# Designing a nanobody against a FlgN family protein

The target is a FlgN family protein from Thermodesulfobium, or possibly one domain of it: MKLLDDAVDILEQEKDILIADDVKGLVEITQKKEKVFKLLENALKNRRFLPSEKKEVLSRLEEIKKLNERNMHLLSVAKALNEYTLKICGIPMLEGKPIQNFSFEAKI

The starting binder is a nanobody, numbered sequentially along its chain: DVQLQASGGGSVQAGGSLRLSCVASQNVFSFISLGWYRQVPGSQRERVALIGRSGTVYAGSVEGRFTISRDNAKNSIYLQMNNLKPEDSAVYYCRAYDIGSYWGQGTQVTVSS

A model of the two together, with the target as the first chain:
């Protein structure tokens, strides 16, 4: 399923952007990540899986969950990036508070 | 389809310098990030350097010795490699990222003692 591959790839790229302290890149990839995750959620909701496919899909979703949690941790320690993200989006946030991501616990 | 051409590899003695080039078929500014990766046989590719919209990152083993740069007018990225060590010997690949990765062909770098 290509959307699962896209989700992993964008999370690995988000990690590198966070490590690079690339505030402009972070704003851009966050928007693309939200789009990819919404498409993935819709595809999982609307598709029926064979029992063999379901095991693989659940395993890959757990991988995606772990990658997203790693990136949330990186973001929480990158207060400068957090401040730039809030300023660009026009949303005030307390310094050091991580941006909350939605859960990938879609029911299959 | 995005095409990347890497060049500038070769053989050099330890302490020497090389400059790698990668030319893209599209405007390199259109990508969220660009980078150089390297691989020795039997290992996974590792990130050497990445240049994003407003930041850079280097592998710890090359920091202070390697510099990534971008020239939008030439649709190119570069890797200046100074004070080369035998451990830097690898095939070097350029990468461009937007939604998905595009990889160049490798260029061999060989550093002899």
């Amino acid at each position: 399923m290509k959307l699962l591959d896209d989700a992993v790839d964008i999370l690995e790229q988000e990690k590198d952007i966070l490590i690079a302290d690339d505030v402009k890149g972070l704003v851009e990839i966050t928007q693309k990540k939200e789009k990819v995750f919404k498409l993935l959620e819709n595809a999982l909701k609307n598709r029926r899986f064979l029992p063999s496919e379901k095991k693989e899909v659940l395993s890959r979703l757990e991988e995606i969950k772990k990658l997203n949690e790693r990136n949330m941790h990186l973001l929480s320690v990158a207060k400068a990036l957090n401040e730039y993200t809030l300023k660009i989006c026009g949303i005030p946030m307390l310094e050091g508070k991580p941006i909350q991501n939605f859960s990938f616990e879609a029911k299959i | 389809d995005v095409q990347l051409q890497a060049s500038g590899g070769g053989s050099v003695q330890a302490g020497g310098s090389l400059r790698l080039s990668c030319v893209a078929s599209q405007n390199v500014f259109s990508f969220i990030s660009l980078g150089w990766y390297r691989q020795v046989p039997g290992s996974q590719r590792e990130r050497v350097a990445l240049i994003g919209r407003s930041g850079t990152v280097y592998a710890g083993s090359v920091e202070g010795r390697f510099t990534i740069s971008r020239d939008n007018a030439k649709n190119s990225i570069y890797l200046q490699m100074n004070n080369l060590k035998p451990e830097d010997s690898a095939v070097y690949y350029c990468r461009a990222y937007d939604i998905g990765s595009y990889w160049g062909q490798g260029t061999q770098v060989t550093v002899s003692s």

Every structure and outcome described here is a prediction, and none rests on a binding measurement.

## 1. How does Ile99 to Trp fare?

This CDR3 mutation makes the variant underperform badly in silico against its parent, the best design so far. The binder's Ile99 rests against target Lys32, whereas the Trp variant cannot be docked with confidence. The large indole ring may not fit where a compact branched side chain does. Ile99 stays.

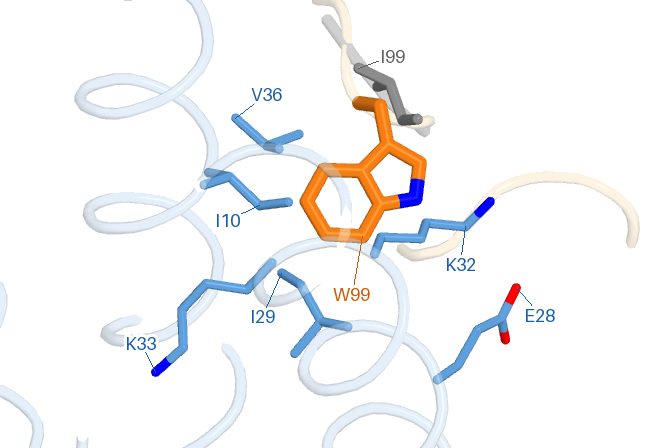
Ile99 to Trp, overlaid on the parent's pose near target Glu28, Lys32 and Val36, with the old side chain gray, the new one orange and target residues blue. Dashes in these pictures mark polar contacts in a single prediction; the text counts only contacts that most of the models share.

## 2. What comes of pairing Gly55 to Ile with Tyr97 to Met?

The modelled interface deteriorates, and neither mutation is kept. In the parent, CDR2's Gly55 only grazes target Ala20 and Asp22, while CDR3's Tyr97 lies against target Asp9, Ile10 and Gln13. The variant has no reliable pose, and either the added bulk or the lost ring could be responsible.

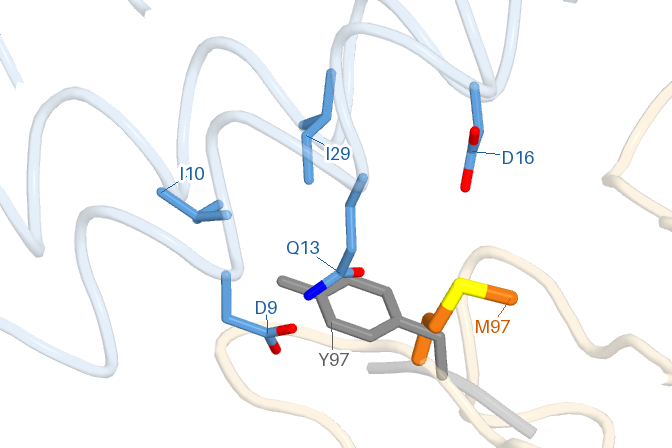
Tyr97 to Met beside target Asp9, Ile10 and Gln13.

## 3. What does Arg95 to Tyr do?

The variant is about level with the parent, which is retained. Arg95 in CDR3 forms a salt bridge with target Asp9 and a hydrogen bond to target Gln13. Tyr gives up the salt bridge but still hydrogen-bonds to Gln13 and also leans on it, which may offset the loss.

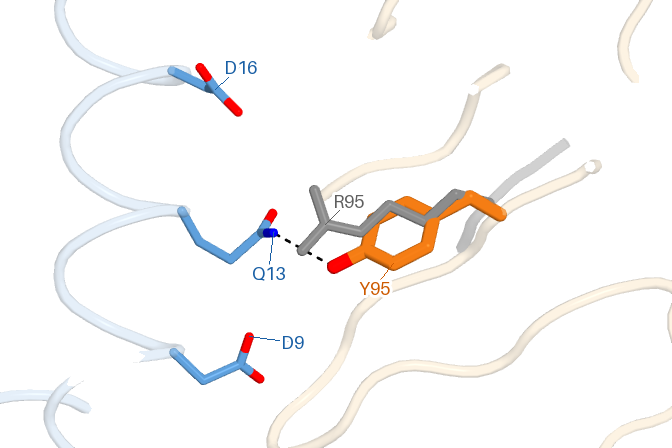
Arg95 to Tyr with target Asp9, Gln13 and Asp16.

## 4. Where does Gly52 to Arg lead?

The modelled interface deteriorates sharply, so Gly52 remains. This CDR2 glycine just brushes target Asp22. A positive charge might seem a natural partner for that acid, yet no dependable pose emerges with Arg. Its long, charged side chain may be hard to accommodate here.

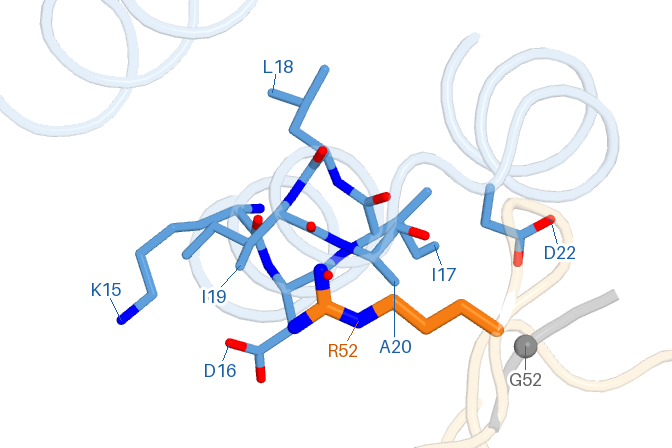
Gly52 to Arg, overlaid on the parent's pose near target Asp16, Ile17 and Asp22.

## 5. What is the effect of Tyr97 to Leu?

The variant underperforms in silico and is dropped. Tyr97's packing against target Asp9, Ile10 and Gln13 gives way to an uncertain placement of the binder. A branched aliphatic group is apparently a poor substitute for the flat ring on this partly polar surface.

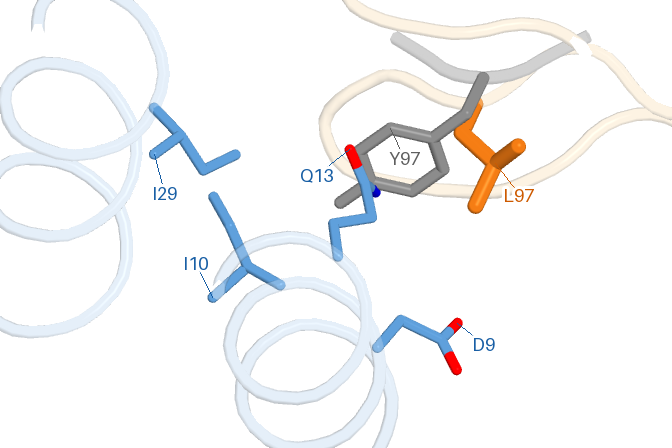
Tyr97 to Leu near target Asp9, Ile10 and Gln13.

## 6. How do Gly52 to Leu and Tyr97 to Gly work together?

The modelled interface improves, and this variant becomes the parent. Leu52 packs against target Ile17 and Asp22, plausibly filling a space that glycine left empty. Gly97 gives up the ring's packing and only skims target Gln13, but the neighbouring Asp98 gains a backbone hydrogen bond to that glutamine.

Elsewhere, the binder's Ser33 loses its hydrogen bond to Gln13, and CDR2 trades some packing on target Ile19 and Lys24 for packing on Asp22 and Glu28. Since the mutations arrive together, neither can claim the gain alone.

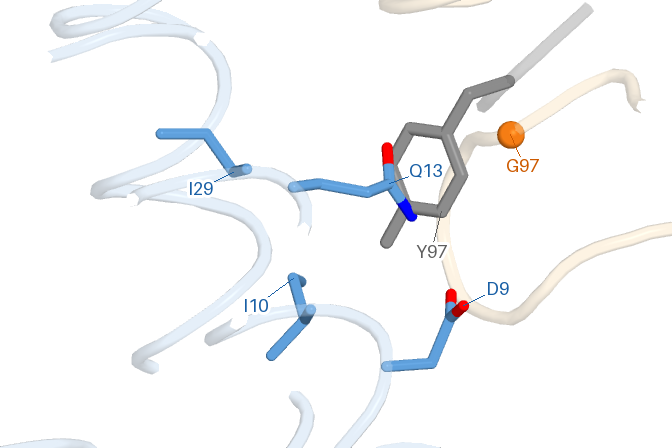
Tyr97 to Gly beside target Asp9, Ile10 and Gln13.

## 7. What follows from Gly55 to Lys?

This variant outperforms the parent in silico by a wide margin and replaces it. Gly55 has no lasting contact, whereas Lys55 lies along target Ala20, Asp21 and Asp22. Its positive charge probably suits this acidic loop, although no salt bridge is modelled.

The binder's Ser33 also regains its hydrogen bond to target Gln13, and Ile99 reaches target Asp6. The recently gained packing of Arg53 on target Glu28 and of Ser54 on Asp22 disappears.

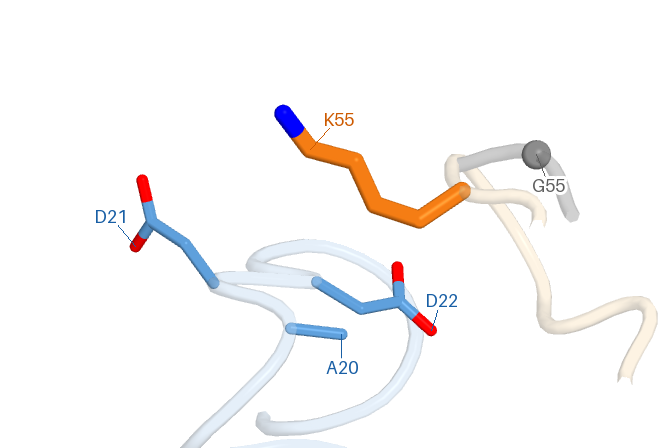
Gly55 to Lys with target Ala20, Asp21 and Asp22.

## 8. What happens with Leu50 to Tyr?

The modelled interface deteriorates severely, and Leu50 is kept. This CDR2 leucine sits against target Asp16. Tyr could in principle donate a hydrogen bond to the acid, but the variant finds no convincing pose, perhaps because the longer, rigid ring crowds the site.

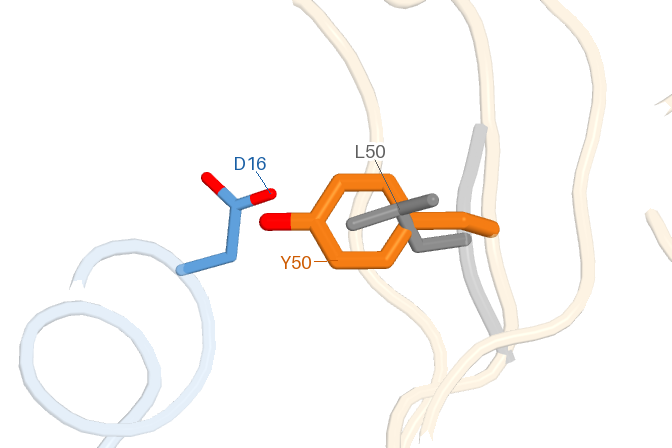
Leu50 to Tyr, overlaid on the parent's pose at target Asp16.

## 9. How does Ser33 to Asn combine with Leu52 to Arg?

In silico, the pair underperforms heavily and is discarded. The parent's Ser33, in CDR1, hydrogen-bonds to target Gln13, and Leu52 covers target Ile17 and Asp22. The variant cannot be placed reliably. Arg52 is a reasonable suspect, given its showing in variant 4, but the effect of Asn33 remains unknown.

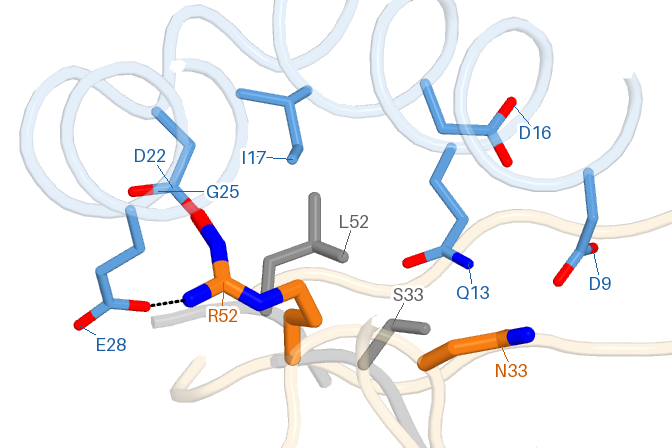
Ser33 to Asn and Leu52 to Arg near target Gln13, Ile17 and Asp22.

## 10. What does Ser101 to Ile bring?

The variant outperforms its parent in silico and is carried forward. Ser101 in CDR3 hydrogen-bonds to target Asp9. Ile101 makes a backbone hydrogen bond to that residue and packs against both Asp9 and Gln13, showing that a nonpolar side chain can lie along polar ones.

The loop also seems to settle differently. Ile99 gains a backbone hydrogen bond to target Gln13, while Arg95 stops packing on Gln13 and moves its salt bridge from target Asp9 to Asp16.

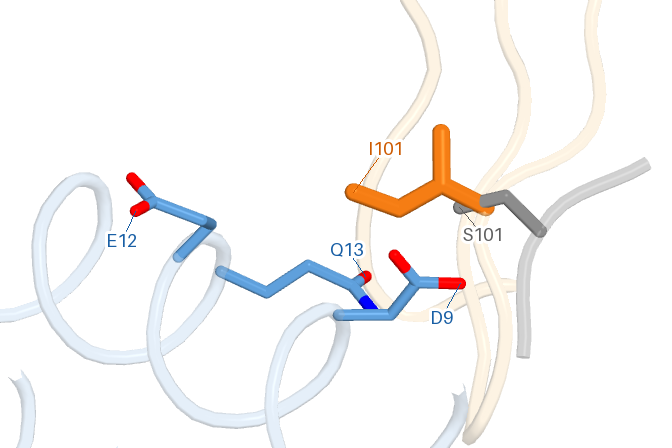
Ser101 to Ile with target Asp9, Glu12 and Gln13.

## 11. And what of Ile101 to Lys?

The modelled interface deteriorates, so Ile101 stays. Lys still touches target Asp9 but forms no salt bridge, and it loses both the backbone hydrogen bond there and the packing on target Gln13. The Arg95 bridge to target Asp16 and the Ile99 backbone bond to Gln13 go too. Shape seems to matter more than opposite charge at this position.

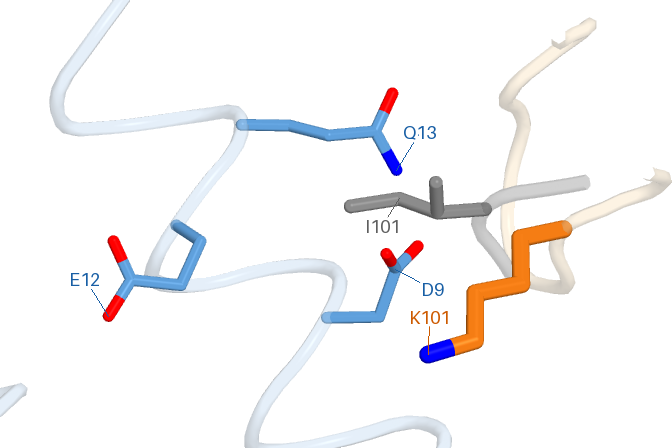
Ile101 to Lys with target Asp9, Glu12 and Gln13.

## 12. How does Ser54 to Thr compare?

The modelled interface is essentially unchanged, and the parent keeps Ser54. Either residue at this CDR2 position hydrogen-bonds to target Asp22 through both backbone and side chain, and rests on target Lys24. Thr preserves the hydroxyl, and its extra methyl appears to add little.

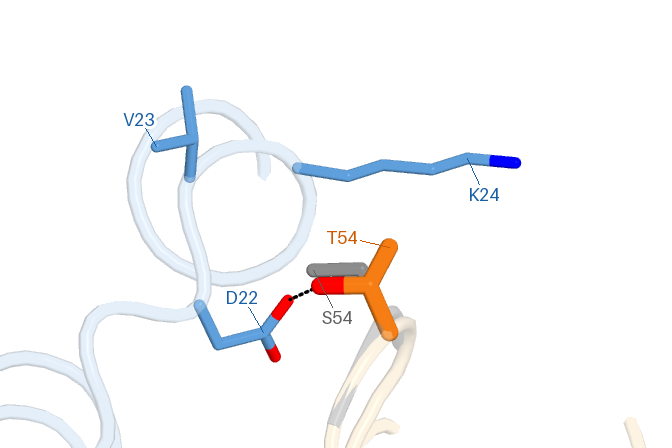
Ser54 to Thr beside target Asp22, Val23 and Lys24.

## 13. What results from Gly97 to Phe with Ile99 to Leu?

The variant underperforms greatly in silico and is set aside. In the parent, Gly97 hardly meets target Gln13, while Ile99 packs on target Asp6, Lys32 and Val36 and bonds to Gln13 through its backbone. No trustworthy pose remains after the mutations. A ring at 97 may no longer fit the loop, or the different branching of Leu may disturb it.

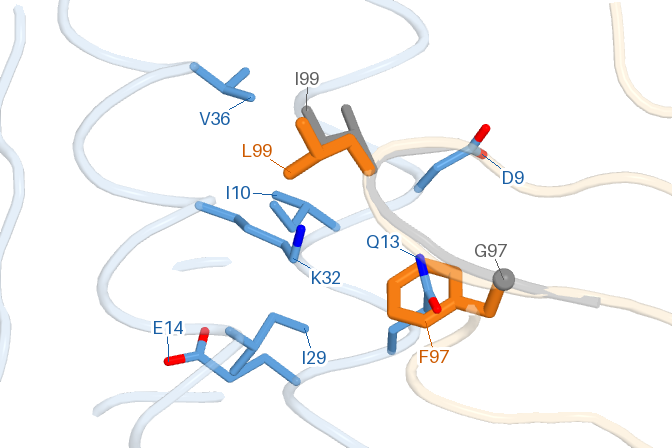
Gly97 to Phe and Ile99 to Leu, overlaid on the parent's pose near target Gln13, Lys32 and Val36.

## 14. How do Ile32 to Leu and Gly100 to Pro fare?

The modelled interface deteriorates markedly, leaving the parent in place. In CDR1, Leu32 keeps Ile32's contacts with target Glu28 and Ile29 and adds Lys32. In CDR3, Pro100 loses glycine's faint contact with target Asp6, Asp9 and Gln13.

The binder's Val57 picks up target Ala20, but Ser33 and Ile99 lose their hydrogen bonds to target Gln13, and Ile99 leaves target Val36. Proline's rigid backbone could distort CDR3, though neither mutation is tested alone.

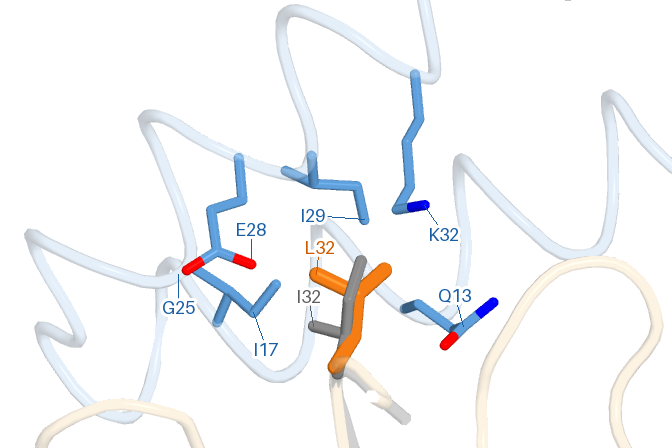
Ile32 to Leu near target Glu28, Ile29 and Lys32.

## 15. What does Gly97 to His change?

The variant falls far below the parent, underperforming in silico, and Gly97 is retained. His makes more direct contact than glycine, hydrogen-bonding to the backbone of target Asp9 and packing on Asp9 and Gln13. However, the binder's Asp98 and Ile99 lose their backbone bonds to Gln13, and Ile101 no longer packs on it. The new side chain probably holds the rest of the loop away from that residue.

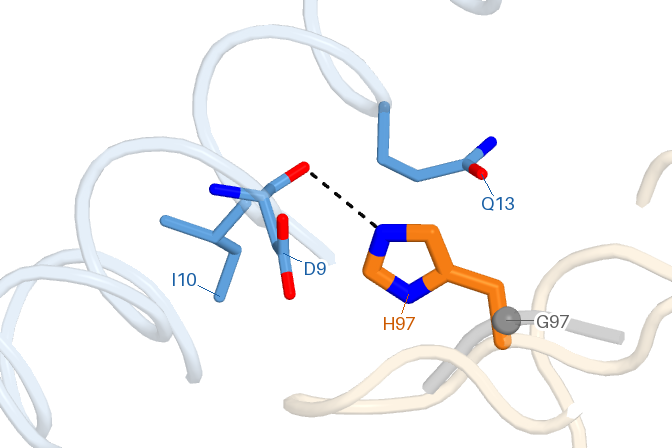
Gly97 to His with target Asp9, Ile10 and Gln13.

## 16. Where does Lys55 to Met lead?

The modelled interface deteriorates steeply, so Lys55 stays. Lys lies across target Ala20, Asp21 and Asp22, but with Met the binder's position becomes uncertain. Met is similarly long and flexible yet uncharged, which suggests that the positive charge matters beside this acidic loop.

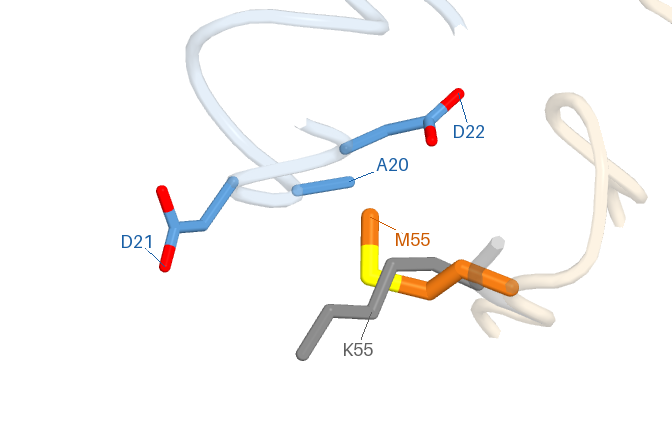
Lys55 to Met, overlaid on the parent's pose near target Ala20, Asp21 and Asp22.

## The best design and what this target wants

The best design is variant 10, which carries Gly52 to Leu, Gly55 to Lys, Tyr97 to Gly and Ser101 to Ile. It far outperforms the starting nanobody in silico, and its interface is predicted with confidence.

Its sequence is: DVQLQASGGGSVQAGGSLRLSCVASQNVFSFISLGWYRQVPGSQRERVALILRSKTVYAGSVEGRFTISRDNAKNSIYLQMNNLKPEDSAVYYCRAGDIGIYWGQGTQVTVSS

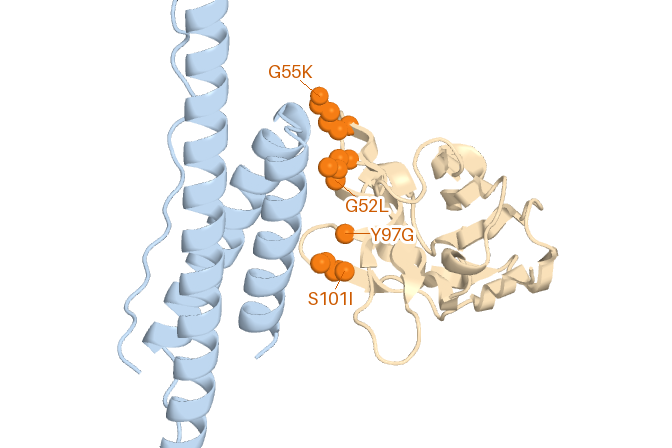
The final complex, with the target pale blue, the binder pale orange and side chains that differ from the start as orange spheres.

At the target's Ala20 to Asp22 stretch, the predictions favor a CDR2 with a positive Lys at 55 and a small hydroxyl residue, Ser or Thr, at 54. They also favor Leu52 against target Ile17, though it enters only alongside Gly97, and Leu50 against target Asp16.

Along the helix bearing target Asp9 and Gln13, the predictions favor a CDR3 whose backbone can approach closely. Gly97 appears to leave room for Asp98 and Ile99 to hydrogen-bond to Gln13, while the branched, nonpolar Ile99 and Ile101 supply packing. CDR1 contributes Ser33's hydrogen bond to Gln13 and Ile32's packing on target Glu28 and Ile29.

Salt bridges complete the modelled interface: binder Arg47 and Arg95 with target Asp16, Arg53 with target Glu28, and Asp98 with target Lys32. Of these binder residues only Arg95 is varied, and Tyr does about as well in the starting design.

The predictions argue against large aromatics at 50 and 99, Met at 55, rings at 97 in the final loop and possibly Pro at 100. They also discourage Arg at 52 and Lys at 101, so a nearby target acid is not reason enough to add a positive charge.